Reading a nanobody interface through its mutations

The starting design is a 122-residue nanobody modelled against the FAD-binding FR-type domain of an uncharacterized protein from the adh 3' region of Clostridium beijerinckii. Nothing here is measured in a lab: the structures and the effects of mutations are all computed predictions.

Target: MYKIVSKKELTNNIFSMDIEAPRVAKSAKPGQFIIIKNDEKGERIPLTIADYDQEKGTVTIVFQTVGKGTKQLAAFNEGDHVADFVGPLGVPSEF

Starting nanobody: EVQLVESGGGLVQPGGSLRLSCAASGFDFSIYIYSWVRQAPGKGLEWIGRIFLKGTTHYNPSLKSLVTISRDNSKNTLYLQMNSLRAEDTATYYCARFNNLLPAPGAGYDIWGQGTTVTVSS

Folding the sequences together gives this model.
Amino acid sequence: MYKIVSKKELTNNIFSMDIEAPRVAKSAKPGQFIIIKNDEKGERIPLTIADYDQEKGTVTIVFQTVGKGTKQLAAFNEGDHVADFVGPLGVPSEF
Amino acid sequence: EVQLVESGGGLVQPGGSLRLSCAASGFDFSIYIYSWVRQAPGKGLEWIGRIFLKGTTHYNPSLKSLVTISRDNSKNTLYLQMNSLRAEDTATYYCARFNNLLPAPGAGYDIWGQGTTVTVSS
């Protein structure tokens, strides 16, 4: 399970979360993304890695509440766990 | 209107330093990832570096010792500090917004500035 260690509402319907995921944080490279599942039956949500901290072992995601999955994720709080957090995925880019 | 505007370019002597600015307007600067990119006369685009939401930076290894990227969310401005400039650093410098809010793999650079020109010459 992957713990939400920080949550902020940045502006209307846009949230930032720091997720405890040491393996992902250690391997993150430019242009990569993750796939998050809120619970065992939830949809897979692909989100850009918006930042990371290798020392804390955290990955930052930023998402907009546009569908059922992201609205459900936005209802989670610090201390909650998401069911899956897979990554880093995608081909690293020079940009 | 959503835009990025670079400034601070000009003529500088070799060995000199210069700070470029990239002012954002029409959107929330603080929630995006940004890059600096340059294009020397007659050349293709060369990536300089990227700054993430909370300040983590990645640099082109060939430029890492010469440049520093920073962001000031309170001023909606991205900066590029360049030191020990050389003639080969003569280029047009661009800033670009990475739209990290789009679902991957649809995320990418969607807003570019018009550029500011730096000339390094005696």

Numbering is sequential along each chain, with no antibody scheme. The binder's CDR2 loop lies along target A50, D51 and Y52, while CDR1 meets target L10 and I14. CDR3 covers a largely nonpolar surface that includes target F33, P46 and V62, and framework residues V37, L45, W47 and W112 gather around target F95. Each design is made from the best one so far, called the parent.

The first design pairs L101D with A104E in CDR3. L101 rests against target I14 and V62, and A104 against target F33 and P46. The result is predicted to bind far worse, and it cannot be placed on the target with confidence. Carboxylates are probably costly to bury against these nonpolar residues, though the effects of the two mutations cannot be separated.

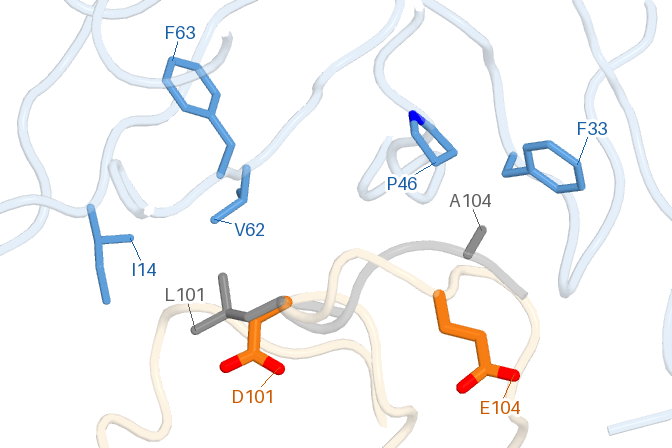
L101D and A104E near target I14, F33, P46 and V62, with old side chains gray, new ones orange and target residues blue. These views use one predicted model apiece and draw its polar contacts as dashes; some don't hold up in repeat predictions, and the text doesn't count them.

K54R changes a CDR2 lysine that forms a salt bridge with target D18 and lies against target D51. The modelled interface deteriorates. Arginine keeps the salt bridge and a backbone hydrogen bond to target D51, and adds a bond to target S16, but loses the packing on D51. Its broader tip may fit less well despite the extra bond.

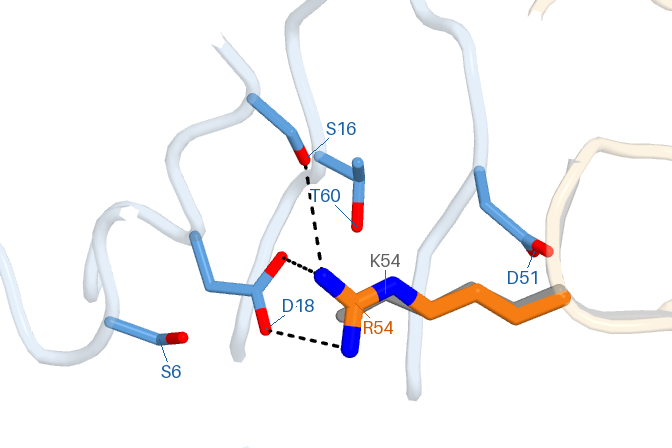
K54R with target S16, D18 and D51.

In CDR3, Y109A removes a ring that leans on target F95 and hydrogen-bonds to its backbone. Predicted binding is about the same. Alanine makes no lasting contact and binder W112 also leaves target F95, while binder R50 gains a hydrogen bond to target S93 and binder F52 reaches target P30. These gains may offset the losses. The parent keeps its tyrosine.

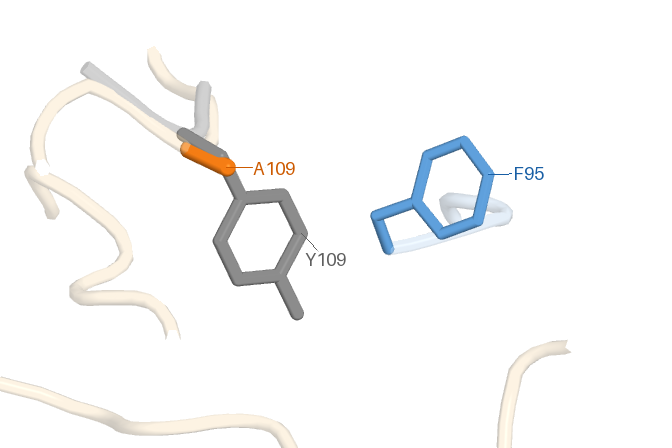
Y109A beside target F95.

H58D replaces a CDR2 histidine that touches target P30 and Y52 and hydrogen-bonds to the latter. The mutation is computed to be neutral and is not kept. Aspartate retains only the contact with target P30, suggesting that the bond to the tyrosine is dispensable.

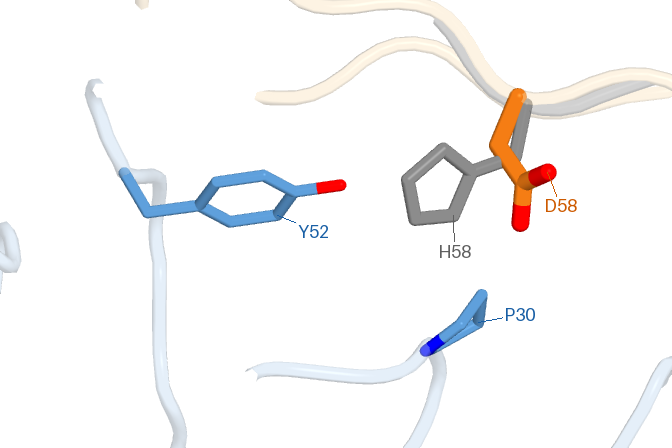
H58D with target P30 and Y52.

T56R alters a CDR2 threonine that hydrogen-bonds to target D51 and to the backbone of target Y52, against which it also packs. This design is expected to be a weaker binder. Arginine preserves the contacts with target Y52 but loses the bond to D51. An opposite charge apparently cannot substitute for a short, well-placed hydroxyl.

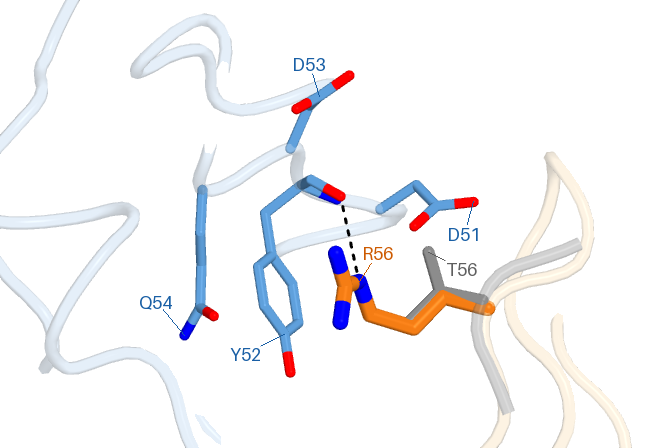
T56R near target D51 and Y52.

P103L changes a CDR3 proline that only grazes target P46. The modelled interface improves, and this design becomes the parent. Leucine merely brushes target I45, P46 and L47, but neighboring binder A104 gains a backbone-to-backbone hydrogen bond with target P46. Removing proline's constraint may let the loop settle better. That bond also appears in the T56R design, so it does not guarantee a gain.

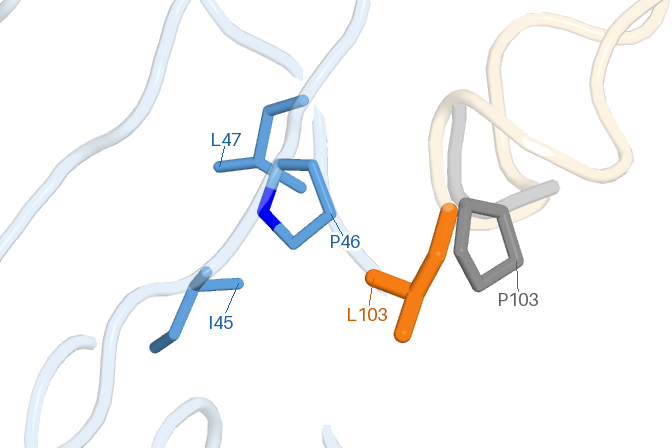
P103L alongside target I45, P46 and L47.

H58D is now made in this parent, where the histidine touches target K29 as well as P30 and Y52. The modelled interface holds about level, and the parent stays. Aspartate contacts only target P30, while binder R50 picks up hydrogen bonds to the backbone of target S93 and E94, which may compensate.

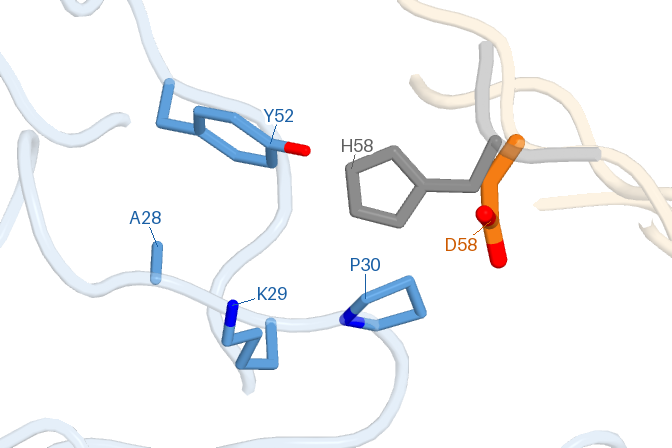
H58D near target K29, P30 and Y52.

L53Q puts an amide in place of a CDR2 leucine that sits against target A50 and V62 and pairs its backbone with that of A50. The mutation is computed to be favorable and is carried forward. Glutamine keeps the same contacts, so they do not explain the gain. Small shifts nearby may contribute: binder K54 now meets target T60, and binder T56 adds a backbone hydrogen bond to target D51.

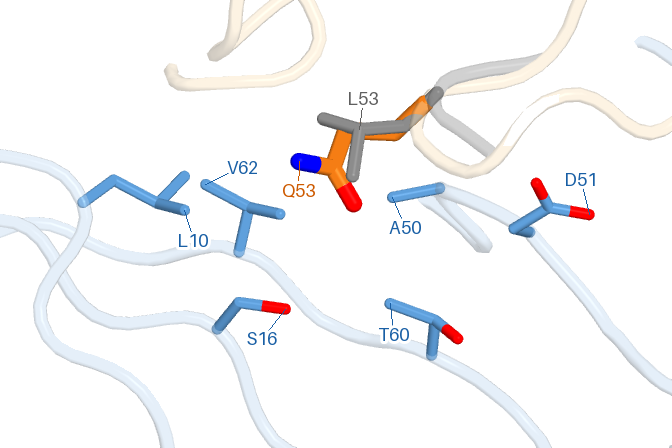
L53Q among target A50, D51, T60 and V62.

The next design combines I31F with Q53V. In the parent, I31 of CDR1 touches target I14, and Q53 lies against target A50 and V62. The pair is predicted to bind better, and both mutations enter the parent. Phenylalanine spreads across target L10, T11 and I14, while valine keeps the packing and backbone bond with target A50 but gives up V62. Wider coverage of a mostly nonpolar patch by the ring is a plausible reason, although neither mutation is tested alone.

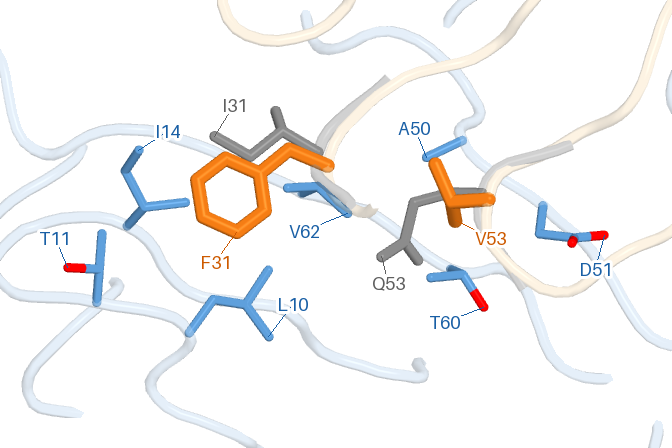
I31F and Q53V with target L10, T11, I14 and A50.

A104F and A107Y enlarge two CDR3 alanines. A104 nestles against target F33 and P46, with its backbone bonded to P46, while A107 only skims target T48. The modelled interface deteriorates sharply. F104 finds no stable contact, Y107 just brushes target G31, and binder L101 and P105 lose packing too. The loop probably lacks room for the added bulk, though either ring could be responsible.

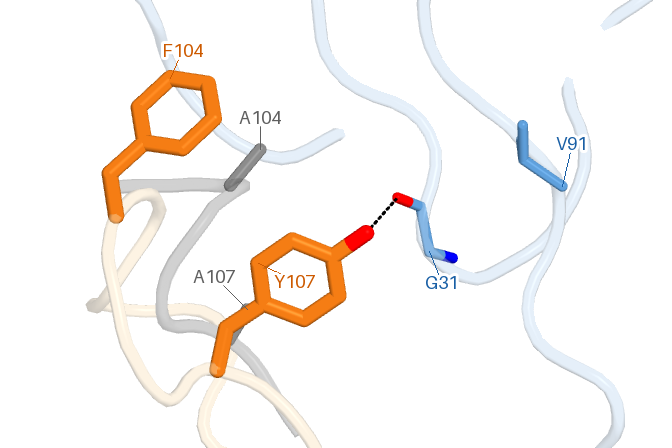
A104F and A107Y near target G31 and V91, with the old binder laid onto the new pose.

N100P comes together with A104L, changing an asparagine that rests on target T48 and the alanine against target F33 and P46. A much weaker binder is expected. Proline stays on target T48 and gains a backbone hydrogen bond there, but L104 has no steady partner and binder P105 comes away from target P46. This again suggests little room at position 104, although proline may also distort the loop.

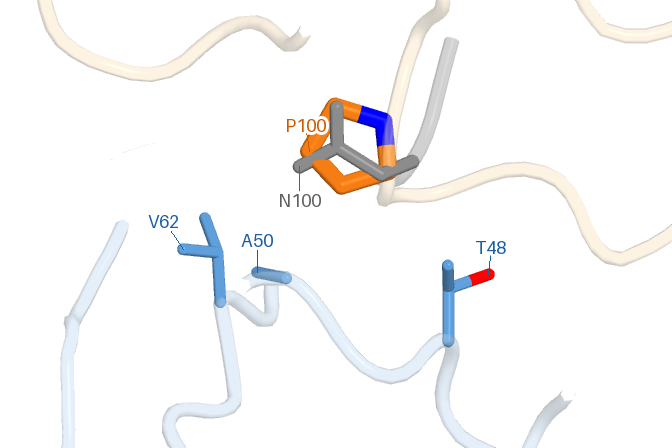
N100P with target T48, A50 and V62.

V53D replaces the valine that packs against target A50 and shares a backbone hydrogen bond with it. The mutation is computed to be strongly unfavorable, and no reliable pose emerges. Since glutamine is accepted here, polarity alone is an unlikely cause. More probably, a negative charge is hard to bury close to target D51.

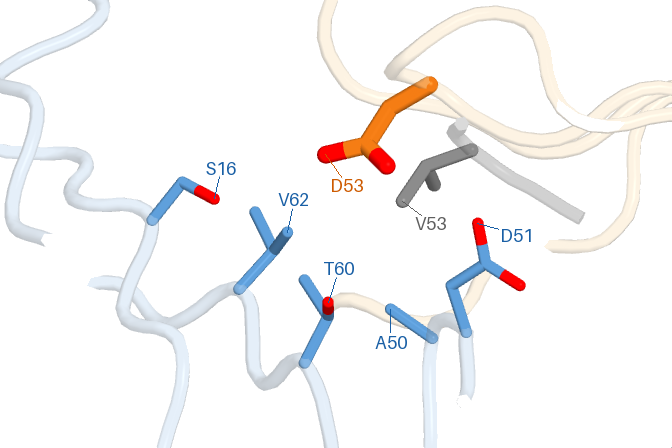
V53D among target A50, D51, T60 and V62.

H58D returns in the current parent, whose histidine contacts target K29, P30 and Y52. Predicted binding is again essentially unchanged, and histidine stays. Aspartate keeps only target P30, while binder W47 and R50 find new hydrogen bonds to the backbone of target E94 and S93, respectively. This region seems able to trade one contact for another.

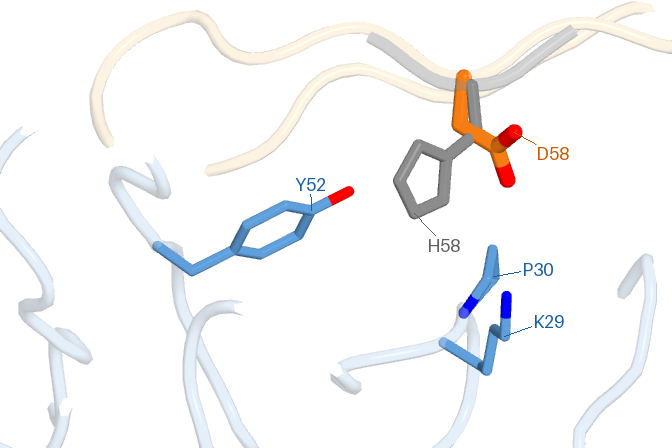
H58D beside target K29, P30 and Y52.

T56K is paired with Y109L. The threonine hydrogen-bonds to target D51 and Y52, and the tyrosine lies against target F95. This design is predicted to bind worse. Lysine still touches target Y52 but makes neither hydrogen bond. Leucine stays on target F95, though binder L45 and W112 lose it. Given the earlier single mutations at both positions, T56K is the likelier cause, but this design does not isolate it.

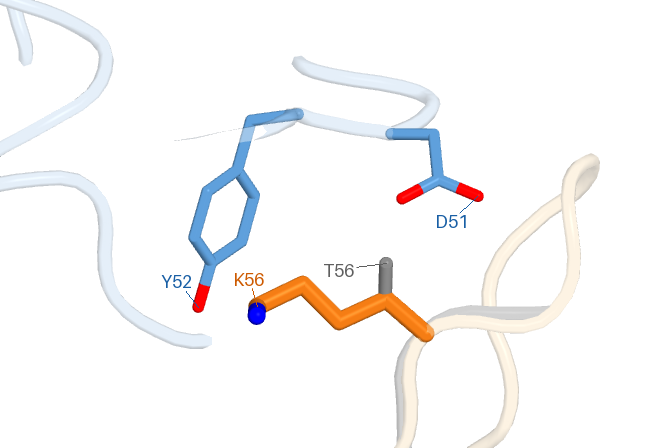
T56K with target D51 and Y52.

R50I removes a CDR2 arginine that touches target P30 and hydrogen-bonds to the backbone of target F95. The computed effect is roughly neutral, so the parent is retained. Isoleucine keeps the contact with target P30, and binder F52 gains contacts with target P30 and I49. Nonpolar packing may make up for the missing bond and for some packing lost nearby.

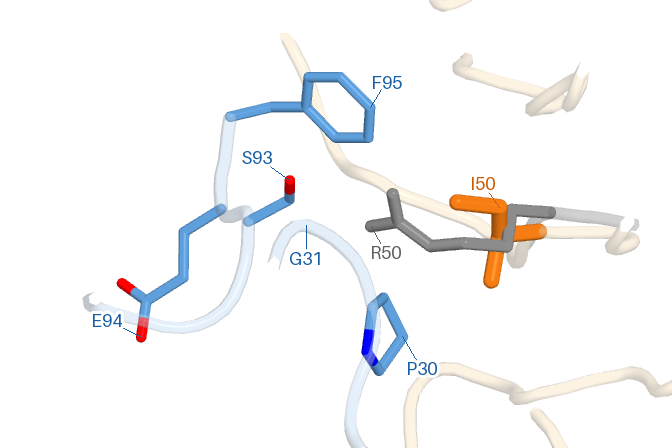
R50I near target P30, S93 and F95.

T56Q substitutes a longer, uncharged polar side chain for the threonine bonded to target D51 and Y52. The change is computed to be unfavorable. Glutamine makes only glancing contact with either residue. Together with arginine and lysine, it suggests that the difficulty is length and hydrogen-bond geometry more than charge.

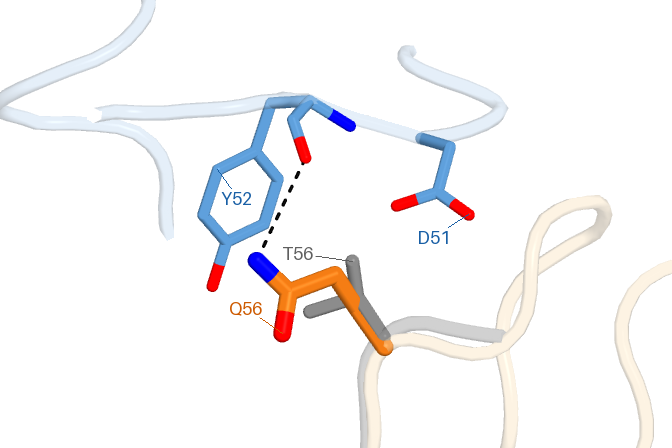
T56Q beside target D51 and Y52.

F98T changes a CDR3 phenylalanine that scarcely reaches target T48. The design is predicted to bind much worse. Threonine has no persistent target contact, binder L101 loses target F63, and binder P105 shifts from target P46 to F33. The ring's own contacts do not explain so large an effect; it may support the shape of CDR3 from within.

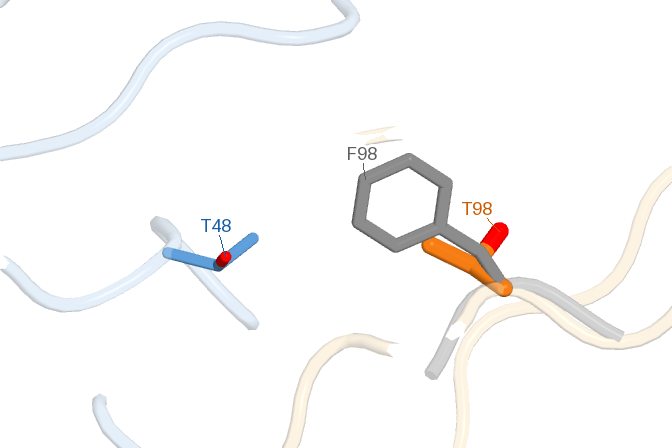
F98T near target T48.

V53W places a large ring where valine meets target A50. The modelled interface fares about the same, and valine is kept. Tryptophan preserves the backbone pairing and reaches target L10, S16, T60 and V62, while binder H58 loses its packing on target Y52. Broader contact brings no predicted benefit, perhaps because accommodating the ring has its own cost.

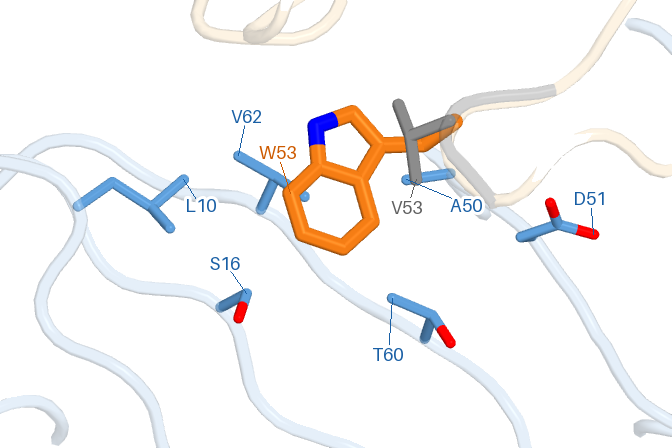
V53W among target L10, S16, A50, T60 and V62.

The best design overall carries I31F, L53V (by way of glutamine) and P103L. Its interface is modelled with confidence, and it is predicted to bind far better than the starting design.

Final nanobody: EVQLVESGGGLVQPGGSLRLSCAASGFDFSFYIYSWVRQAPGKGLEWIGRIFVKGTTHYNPSLKSLVTISRDNSKNTLYLQMNSLRAEDTATYYCARFNNLLLAPGAGYDIWGQGTTVTVSS

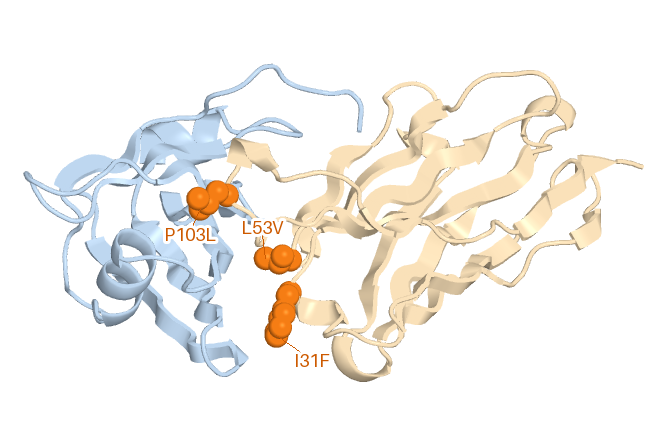
The whole final complex, with the target pale blue, the binder pale orange and side chains that differ from the start as orange spheres.

For this target, the predictions favor a CDR2 held closely along target A50 to Y52. Binder position 53 supplies a backbone hydrogen bond and accepts uncharged side chains of varied size. Lysine is preferred to arginine at binder 54, facing target D18, and threonine at 56 provides short-reach hydrogen bonds. Phenylalanine at binder 31, tested only alongside V53, appears to suit the patch around target L10 and I14. The framework surrounds target F95, while binder positions 50, 58 and 109 tolerate the single mutations tried.

In CDR3, the predictions favor keeping aromatic F98, nonpolar L101 and small A104, with leucine in place of proline at 103. They argue against aspartate at 53 and long side chains at 56 and, on the evidence of paired mutations only, against acidic residues at 101 and 104 or extra bulk at 104.